Sequence changes in a minibinder against a ricin B lectin domain-containing protein

The target was a ricin B lectin domain-containing protein from Actinomycetes.

Target sequence: MSTRHGLNPQPSGWGARQYPIMWTNKNYKMLYANFGHNDMNYSTNTRLSSTFASEVQNRFVIDGLRWLGGGSTTTPPPSDTISPTAWYSLVGKGNGKCVDARAAASSNGTAVQQYTCNGSYAQQFQVQPTSGGFARLGNRNNSAQVIDVTDRSTADGAKLQLWAYGGGNNQQWQAVSEGGGYYHFVNRLSGKCLDVPGAAAADSVQLQQYTCNGTAAQSFQLSQKA

Starting binder sequence: NLNRPVLIDIFVKVKDKEKFIDELQPFIYKLLTEGKVDNWKSAELKATKKSATLRIMVFLKLKHLKEVLDKIEDFLKKSKQVIEAMIFIYIKN

This is the structural model for those sequences.
């Protein structure tokens, strides 16, 4: 890998990439890199529209960063019990794919989908007891958010999303052991199961609730990641 | 120290958010599976009928920064959805 000086771009034509230190503290140095697409005016040295630059400036904040890739390097042994402090991937029995926050997005309404397992926080969940044998399924990507049945629906086919936990029964699930580290998850509000629609094998398929039916499309192995 | 944590913080305005995400996910997930990126997050900052502004945070180690940044720039330049982009790079001391 080149040095940090190897980050200076060699290309021209769209404007020079700049790497000034705009902000620093004890823990971080910030470098600014800027380039436009489709709207660059080379003769005026204009790189970005004023509207877009204002949007970025209004949102430019270094969150208190936890470097999200540096978790535990050890893989715990499989367990027949669920730890409320562990982070798990939920691996579909039918297709081997992981429950995933679409685009690793942090907004309310983020689709809960299946995707090829990759170990990211978007694919890690904590089973956090609530009451009555139920639990919320918190996403490591944004620990305030849980698996939620959209619109508090009780219907078959209602889509699953990530939403800030508010205590609703549509945000609570009972993990029912099937043996071998497999579980199905029963929604507290509807009594329906977390489900892969049509037992689909594709990436990016949004998950749903559906009448519990004992199939592999409703069965998930909890694989501990932290 | 080449293991220092780095954040590539991307702000991007796109024509069609869902088409862009469909391109973005396989691109990022390839970098994750290759061990070049450690984690990522995204957020929608603004949406209109004609465009959306997204923030994409990519977490990696300094040793991968040049390669990953070059790939991100190539991805953004080649995408038909990208209108504008701005990238900030933070290197932990």
């Amino acid at each position: 890998m080149s040095t940090r000086h190897g980050l200076n771009p060699q290309p021209s034509g769209w404007g020079a990439r700049q790497y000034p230190i705009m902000w620093t503290n004890k823990n971080y140095k910030m470098l600014y890199a800027n380039f436009g697409h489709n709207d660059m005016n080379y003769s005026t040295n204009t790189r970005l529209s004023s509207t877009f630059a204002s949007e970025v400036q209004n949102r430019f904040v270094i969150d208190g960063l936890r470097w999200l890739g540096g978790g535990s390097t050890t893989t715990p042994p499989p367990s027949d019990t669920i730890s409320p402090t562990a982070w798990y991937s939920l691996v579909g029995k039918g297709n081997g794919k992981c429950v995933d926050a679409r685009a690793a997005a942090s907004s309310n309404g983020t689709a809960v989908q299946q995707y090829t397992c990759n170990g990211s926080y978007a694919q890690q969940f904590q089973v956090q007891p609530t009451s009555g044998g139920f639990a919320r399924l918190g996403n490591r990507n944004n620990s305030a958010q849980v698996i939620d049945v959209t619109d508090r629906s009780t219907a078959d086919g209602a889509k699953l999303q990530l939403w800030a936990y508010g205590g609703g029964n549509n945000q609570q699930w009972q993990a029912v052991s099937e043996g071998g580290g497999y579980y199905h998850f029963v929604n507290r509000l509807s009594g329906k199961c977390l489900d892969v629609p049509g037992a689909a094998a594709a990436d990016s398929v949004q998950l749903q609730q559906y009448t519990c039916n004992g199939t592999a499309a409703q069965s998930f192995q909890l694989s501990q990641k932290a | 120290n080449l293991n220092r944590p780095v954040l590539i913080d991307i702000f991007v305005k796109v024509k069609d958010k869902e088409k862009f995400i469909d391109e973005l996910q396989p691109f990022i997930y390839k970098l994750l599976t290759e061990g070049k990126v450690d984690n990522w997050k995204s957020a929608e900052l603004k949406a209109t009928k004609k465009s959306a502004t997204l923030r994409i945070m990519v977490f990696l180690k300094l040793k991968h920064l040049k390669e990953v940044l070059d790939k991100i720039e190539d991805f953004l330049k080649k995408s038909k959805q990208v209108i504008e982009a701005m990238i900030f790079i933070y290197i932990k001391n």

All structures and binding effects described here were computed, and none was measured.

The first mutant carried S42->T in the binder's second strand, and its predicted effect on binding was positive. The serine had hydrogen bonded to the backbone of target A103 and paired, backbone to backbone, with target A104. Threonine kept these bonds and extended the pairing to target S106, although binder L45, K46 and T53 lost contacts around target E55 and R59. Threonine retains a hydroxyl and its branched side chain favors a strand conformation, which may have steadied this segment against the target loop. This mutant became the parent sequence.

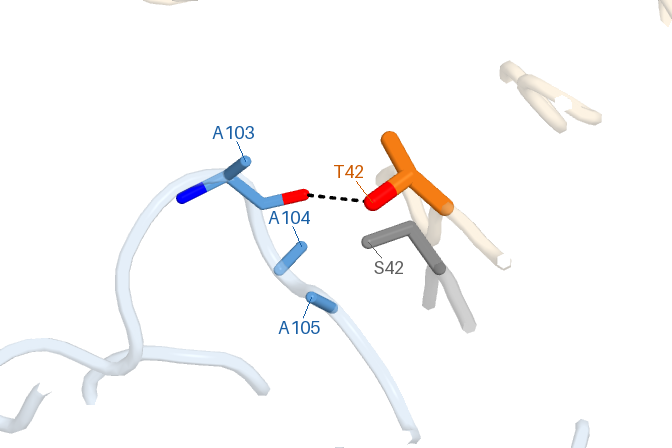
S42->T beside target A103, A104 and A105, with the old side chain in gray, the new one in orange and target residues in blue. These views use one predicted model apiece and draw its polar contacts as dashes; a bond that most other predictions lack is treated as absent in the text.

The I89->V mutant, changed in the fourth strand, was predicted to be about as able to bind as the parent sequence. Isoleucine had only grazed target M30 and L31. With the binder repositioned, valine paired its backbone with target L31 and Y32 and rested against Y32. Both side chains suit a strand, and the extra pairing brought no clear advantage. The change was not kept.

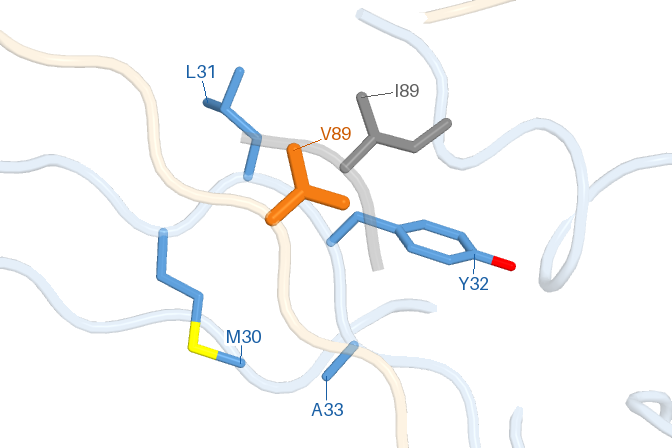
I89->V with target M30, L31, Y32 and A33.

K30->E + I89->V, placed in the parent sequence, seemed inconsequential for predicted binding. Binder position 30, in the first helix, made no lasting contact with the target as either lysine or glutamate, so the reversed charge presumably had little to act on. Valine again paired with the backbone of target L31. Neither change was carried forward.

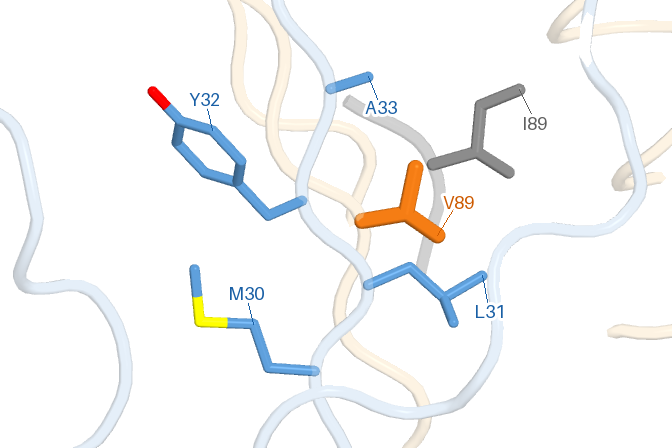
I89->V in the double mutant, with target M30, L31, Y32 and A33.

Bearing E73->K in its second helix, the binder was predicted to bind with essentially unchanged strength. The glutamate had no consistent partner in the parent sequence. Lysine lay against target W23, but the binder moved, and its P5 and N39 came away from target W67 and L68. Gain and loss may have offset each other, and the parent sequence stayed.

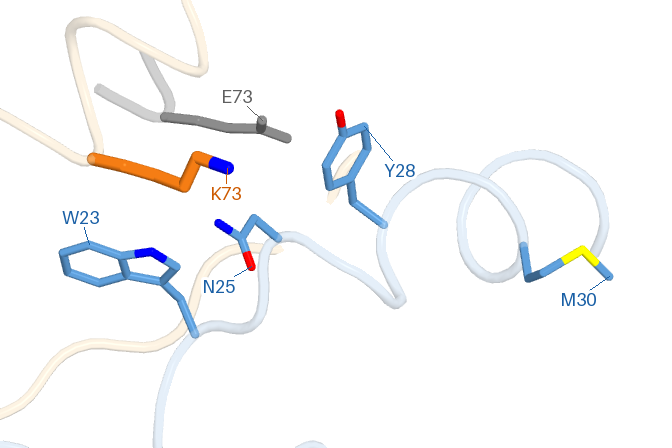
E73->K with target W23, N25, Y28 and M30.

A85->M, in the fourth strand, made the modelled binder neither tighter nor looser. Alanine had sat at the fringe of target F52, whereas the longer methionine reached target Y42 in an altered binding position. Binder P5, D38 and N39 meanwhile lost touch with target W67 and L68. The new hydrophobic contact thus came with losses elsewhere, and the change was set aside.

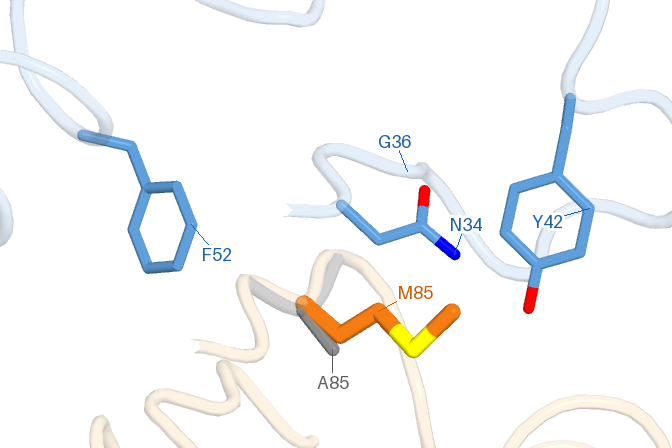
A85->M with target N34, G36, Y42 and F52, the old binder overlaid on the new pose.

When T42->K was applied, predicted binding went down sharply. Threonine had tied the binder's second strand to the backbone of target A103, A104 and S106. The lysine mutant could not be placed reliably on the target, so its contacts could not be read. A long, charged side chain probably could not fit where the small hydroxyl-bearing serine and threonine had approached the loop. Threonine was retained.

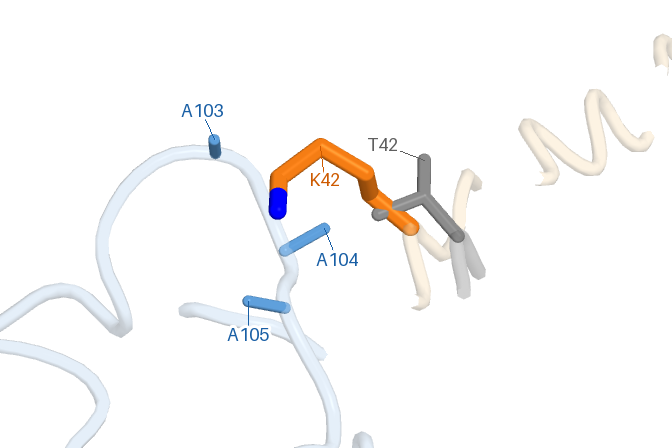
T42->K with target A103, A104 and A105.

The computed effect of E73->R on binding was neutral. Where glutamate had lacked a stable partner, arginine lay against target W14 and F35, and the binder's terminal K92 and N93 picked up target Y28 and K26. Arginine often sits well against aromatic rings, but the contacts did not explain why no benefit followed. The parent sequence was unchanged.

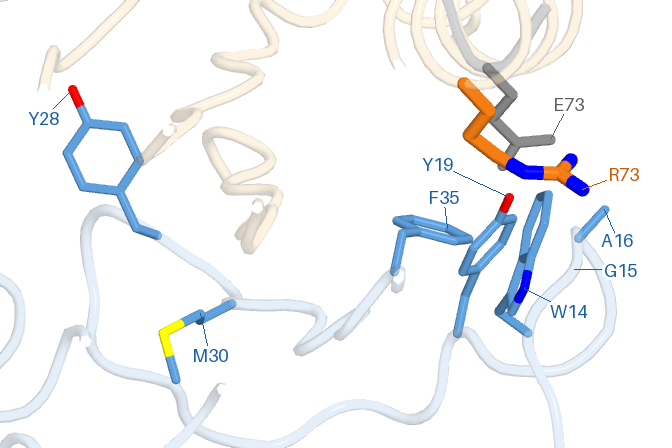
E73->R with nearby target residues, including W14, Y19 and F35.

The K78->R mutant was expected to bind about as well as the parent sequence. This change in the second helix preserved the positive charge, and neither side chain held a contact with the target. Elsewhere, binder P5, I21 and Y29 gained contacts while binder D38 and N39 lost theirs with target L68. Lysine was kept.

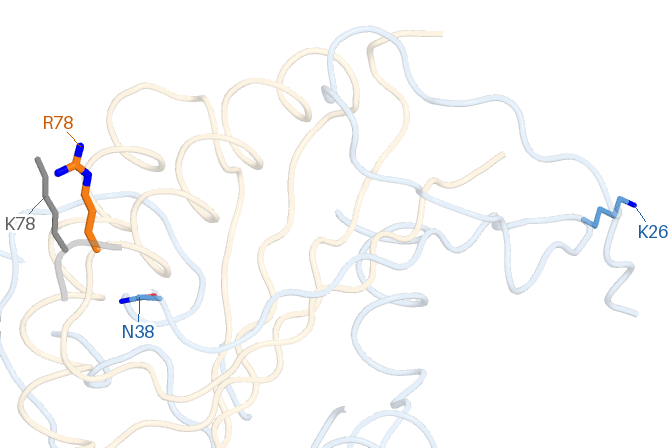
K78->R with target K26 and N38.

Y29->H + I89->V, introduced into the parent sequence, appeared strongly favorable to predicted binding. The tyrosine, in the binder's first helix, had hydrogen bonded to target D100 and leaned on D100 and Y115. Histidine stayed against target Y115, added T116 and N118, and hydrogen bonded to N118. As the binder resettled, its Q25 took over the bond to target D100 while giving up one to target S204, and its I21 met target R102. Valine paired with the backbone of target L31, which isoleucine had only brushed.

Because I89->V had been neutral alone, histidine was the likelier source of the gain, although it was never tested without valine. Its smaller polar ring may have suited target N118 while leaving D100 open to binder Q25. Both changes entered the parent sequence.

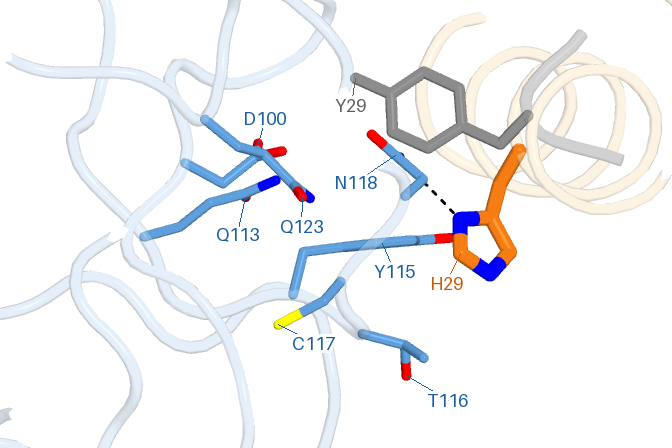
Y29->H with surrounding target residues, including D100, Y115, T116 and N118.

With F11->L in its first strand, the binder was predicted to hold the target about as strongly as before. Phenylalanine had rested against target F52. Leucine kept that contact and, with the binder somewhat displaced, also touched target E55 and R59. An aromatic ring was apparently not required here, but the change offered no advantage and was dropped.

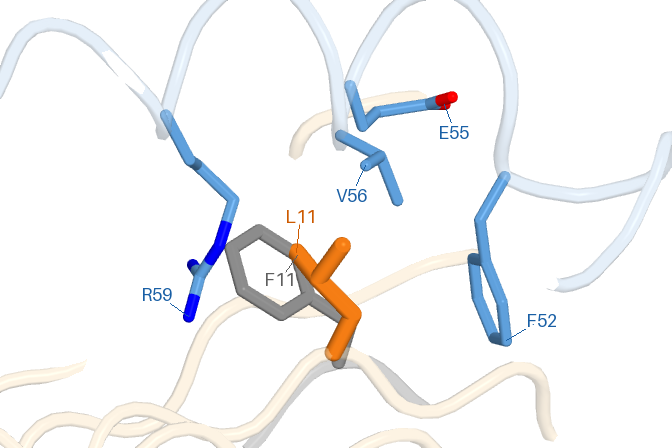
F11->L with target F52, E55, V56 and R59.

K13->H + N39->S made the binder a much looser one in the prediction. In the first strand, histidine kept the lysine's contact with target F52 and added T51. In the second, asparagine had lain against target Y121 and hydrogen bonded to its backbone, whereas the shorter serine only skimmed target G69 and Y121. The binder moved, and new contacts from its A85 and M86 did not compensate. The lost hydrogen bond was a plausible cause, but the changes were not tested separately. Neither was kept.

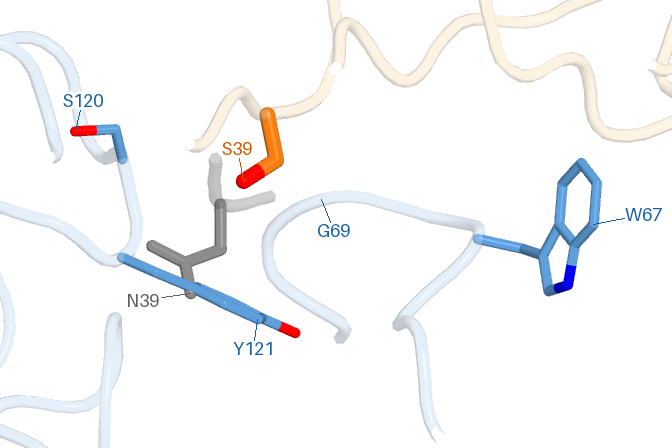
N39->S with target W67, G69, S120 and Y121.

When L69->I was applied to the second helix, computed binding stayed flat. Leucine had no persistent contact with the target, and isoleucine only just reached target Y19, while binder Y90 gained a contact with target F60. Exchanging similar hydrophobic side chains at the margin of the interface evidently mattered little, and leucine remained.

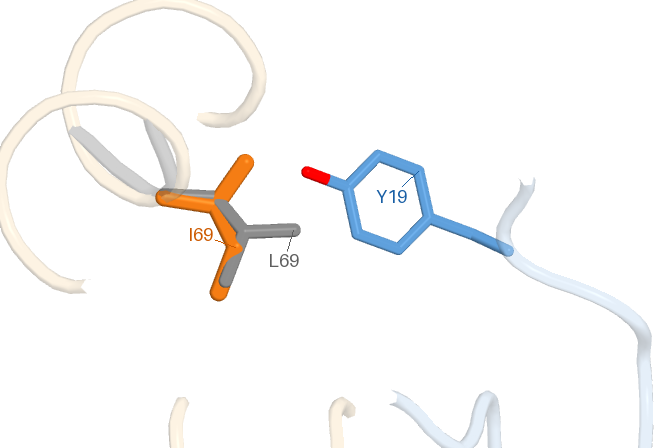
L69->I with target Y19, the old binder overlaid on the new pose.

The predicted effect of F59->H, in the third strand, was neutral. Phenylalanine had lain against target W67, and histidine lay against the neighboring L68 instead. Binder K92 came into contact with target W67, and binder F88 with target F60, which may have made up for the lost aromatic pairing. The parent sequence stood.

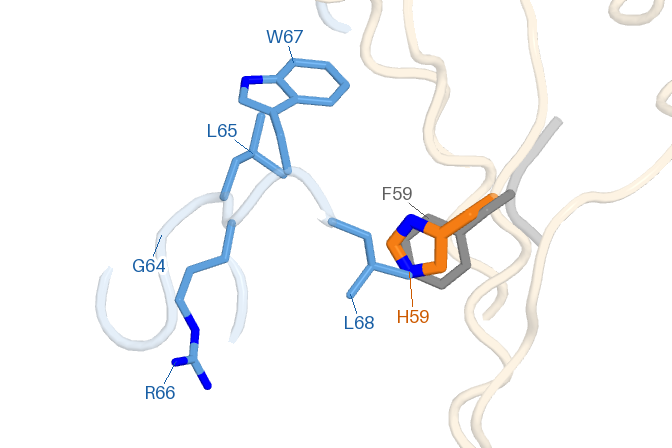
F59->H with the target stretch from G64 to L68, including W67.

The D22->G + F59->Y mutant was predicted to be less able to bind the target. The aspartate, in the binder's first helix, had formed a salt bridge with target R102, which glycine scarcely reached. Tyrosine preserved the phenylalanine's contact with target W67. Loss of the charge pair, perhaps with a helix loosened by glycine, was the more likely explanation, though neither change was isolated. Both were discarded.

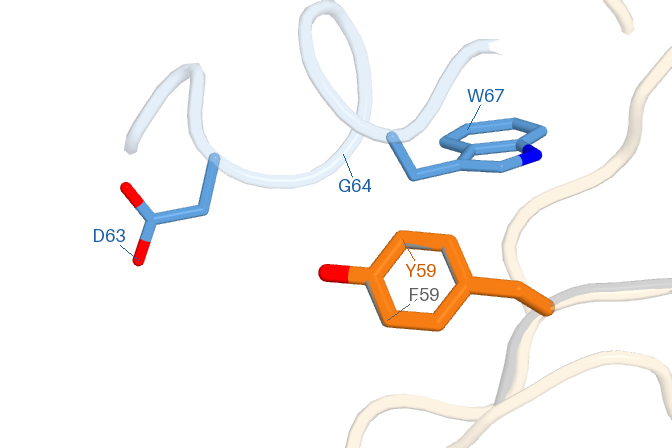
F59->Y with target D63, G64 and W67, the old binder overlaid on the new pose.

F11->N + W40->Y seemed to have little consequence for predicted binding. Asparagine still touched target F52, and tyrosine in the second strand covered target A103 and A104 as tryptophan had. The binder adjusted its position, with its Q25 trading a hydrogen bond to target D100 for one to target S204. Binder P5 left target W67, and binder R55 moved away from the like-charged target R59. These changes were not adopted.

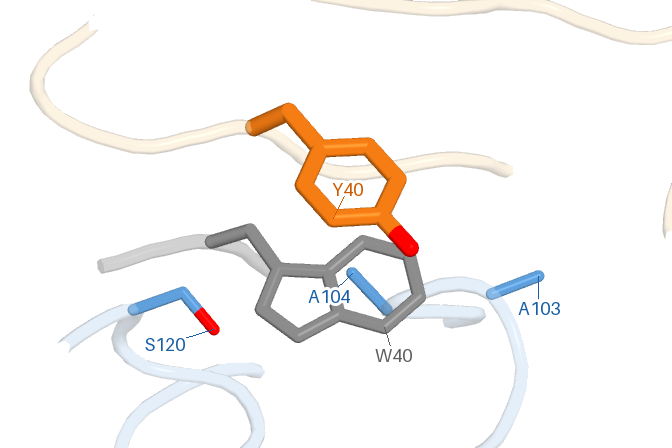
W40->Y with target A103, A104 and S120.

The best design overall carried Y29->H + S42->T + I89->V. It had a confidently modelled interface and was predicted to bind far better than the starting binder.

Final binder sequence: NLNRPVLIDIFVKVKDKEKFIDELQPFIHKLLTEGKVDNWKTAELKATKKSATLRIMVFLKLKHLKEVLDKIEDFLKKSKQVIEAMIFVYIKN

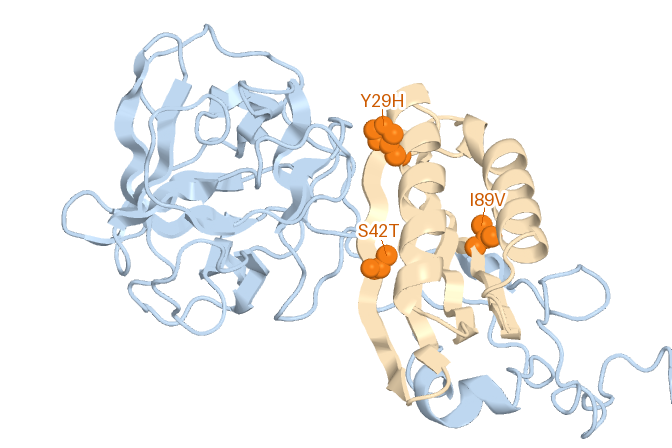
The final complex, with the target in pale blue, the binder in pale orange and the side chains that differ from the start as orange spheres.

Taken together, the predictions favored a binder that gripped the target loops around R102 to S106 and Y115 to Y121 with its first helix and second strand. Binder position 42 called for a small hydroxyl-bearing side chain, with threonine preferred to serine and lysine to be avoided. Histidine at binder position 29, with valine at 89, was favored over the original pair, bonding to target N118 while binder Q25 engaged target D100 and Q113. Binder E18 and D22 supplied negative charges for target R102, binder N39 bonded to the backbone of target Y121, and an aromatic ring at binder position 40 covered target A103 and A104. Shortening D22 or N39 looked unwise, as did replacing K13, although each was changed only as part of a pair.

The remaining contacts appeared more tolerant. Binder F11, K13, E84 and M86 gathered around target F52, binder P5, D38 and F59 met target W67, and binder V89 paired with the backbone of target L31. Positions 11 and 59 accepted other side chains, and the changes tried at binder positions 30, 69, 73, 78 and 85 brought no predicted gain. The predictions favored close, short-range hydrogen bonding to the target loops over added contacts at the edges of the interface.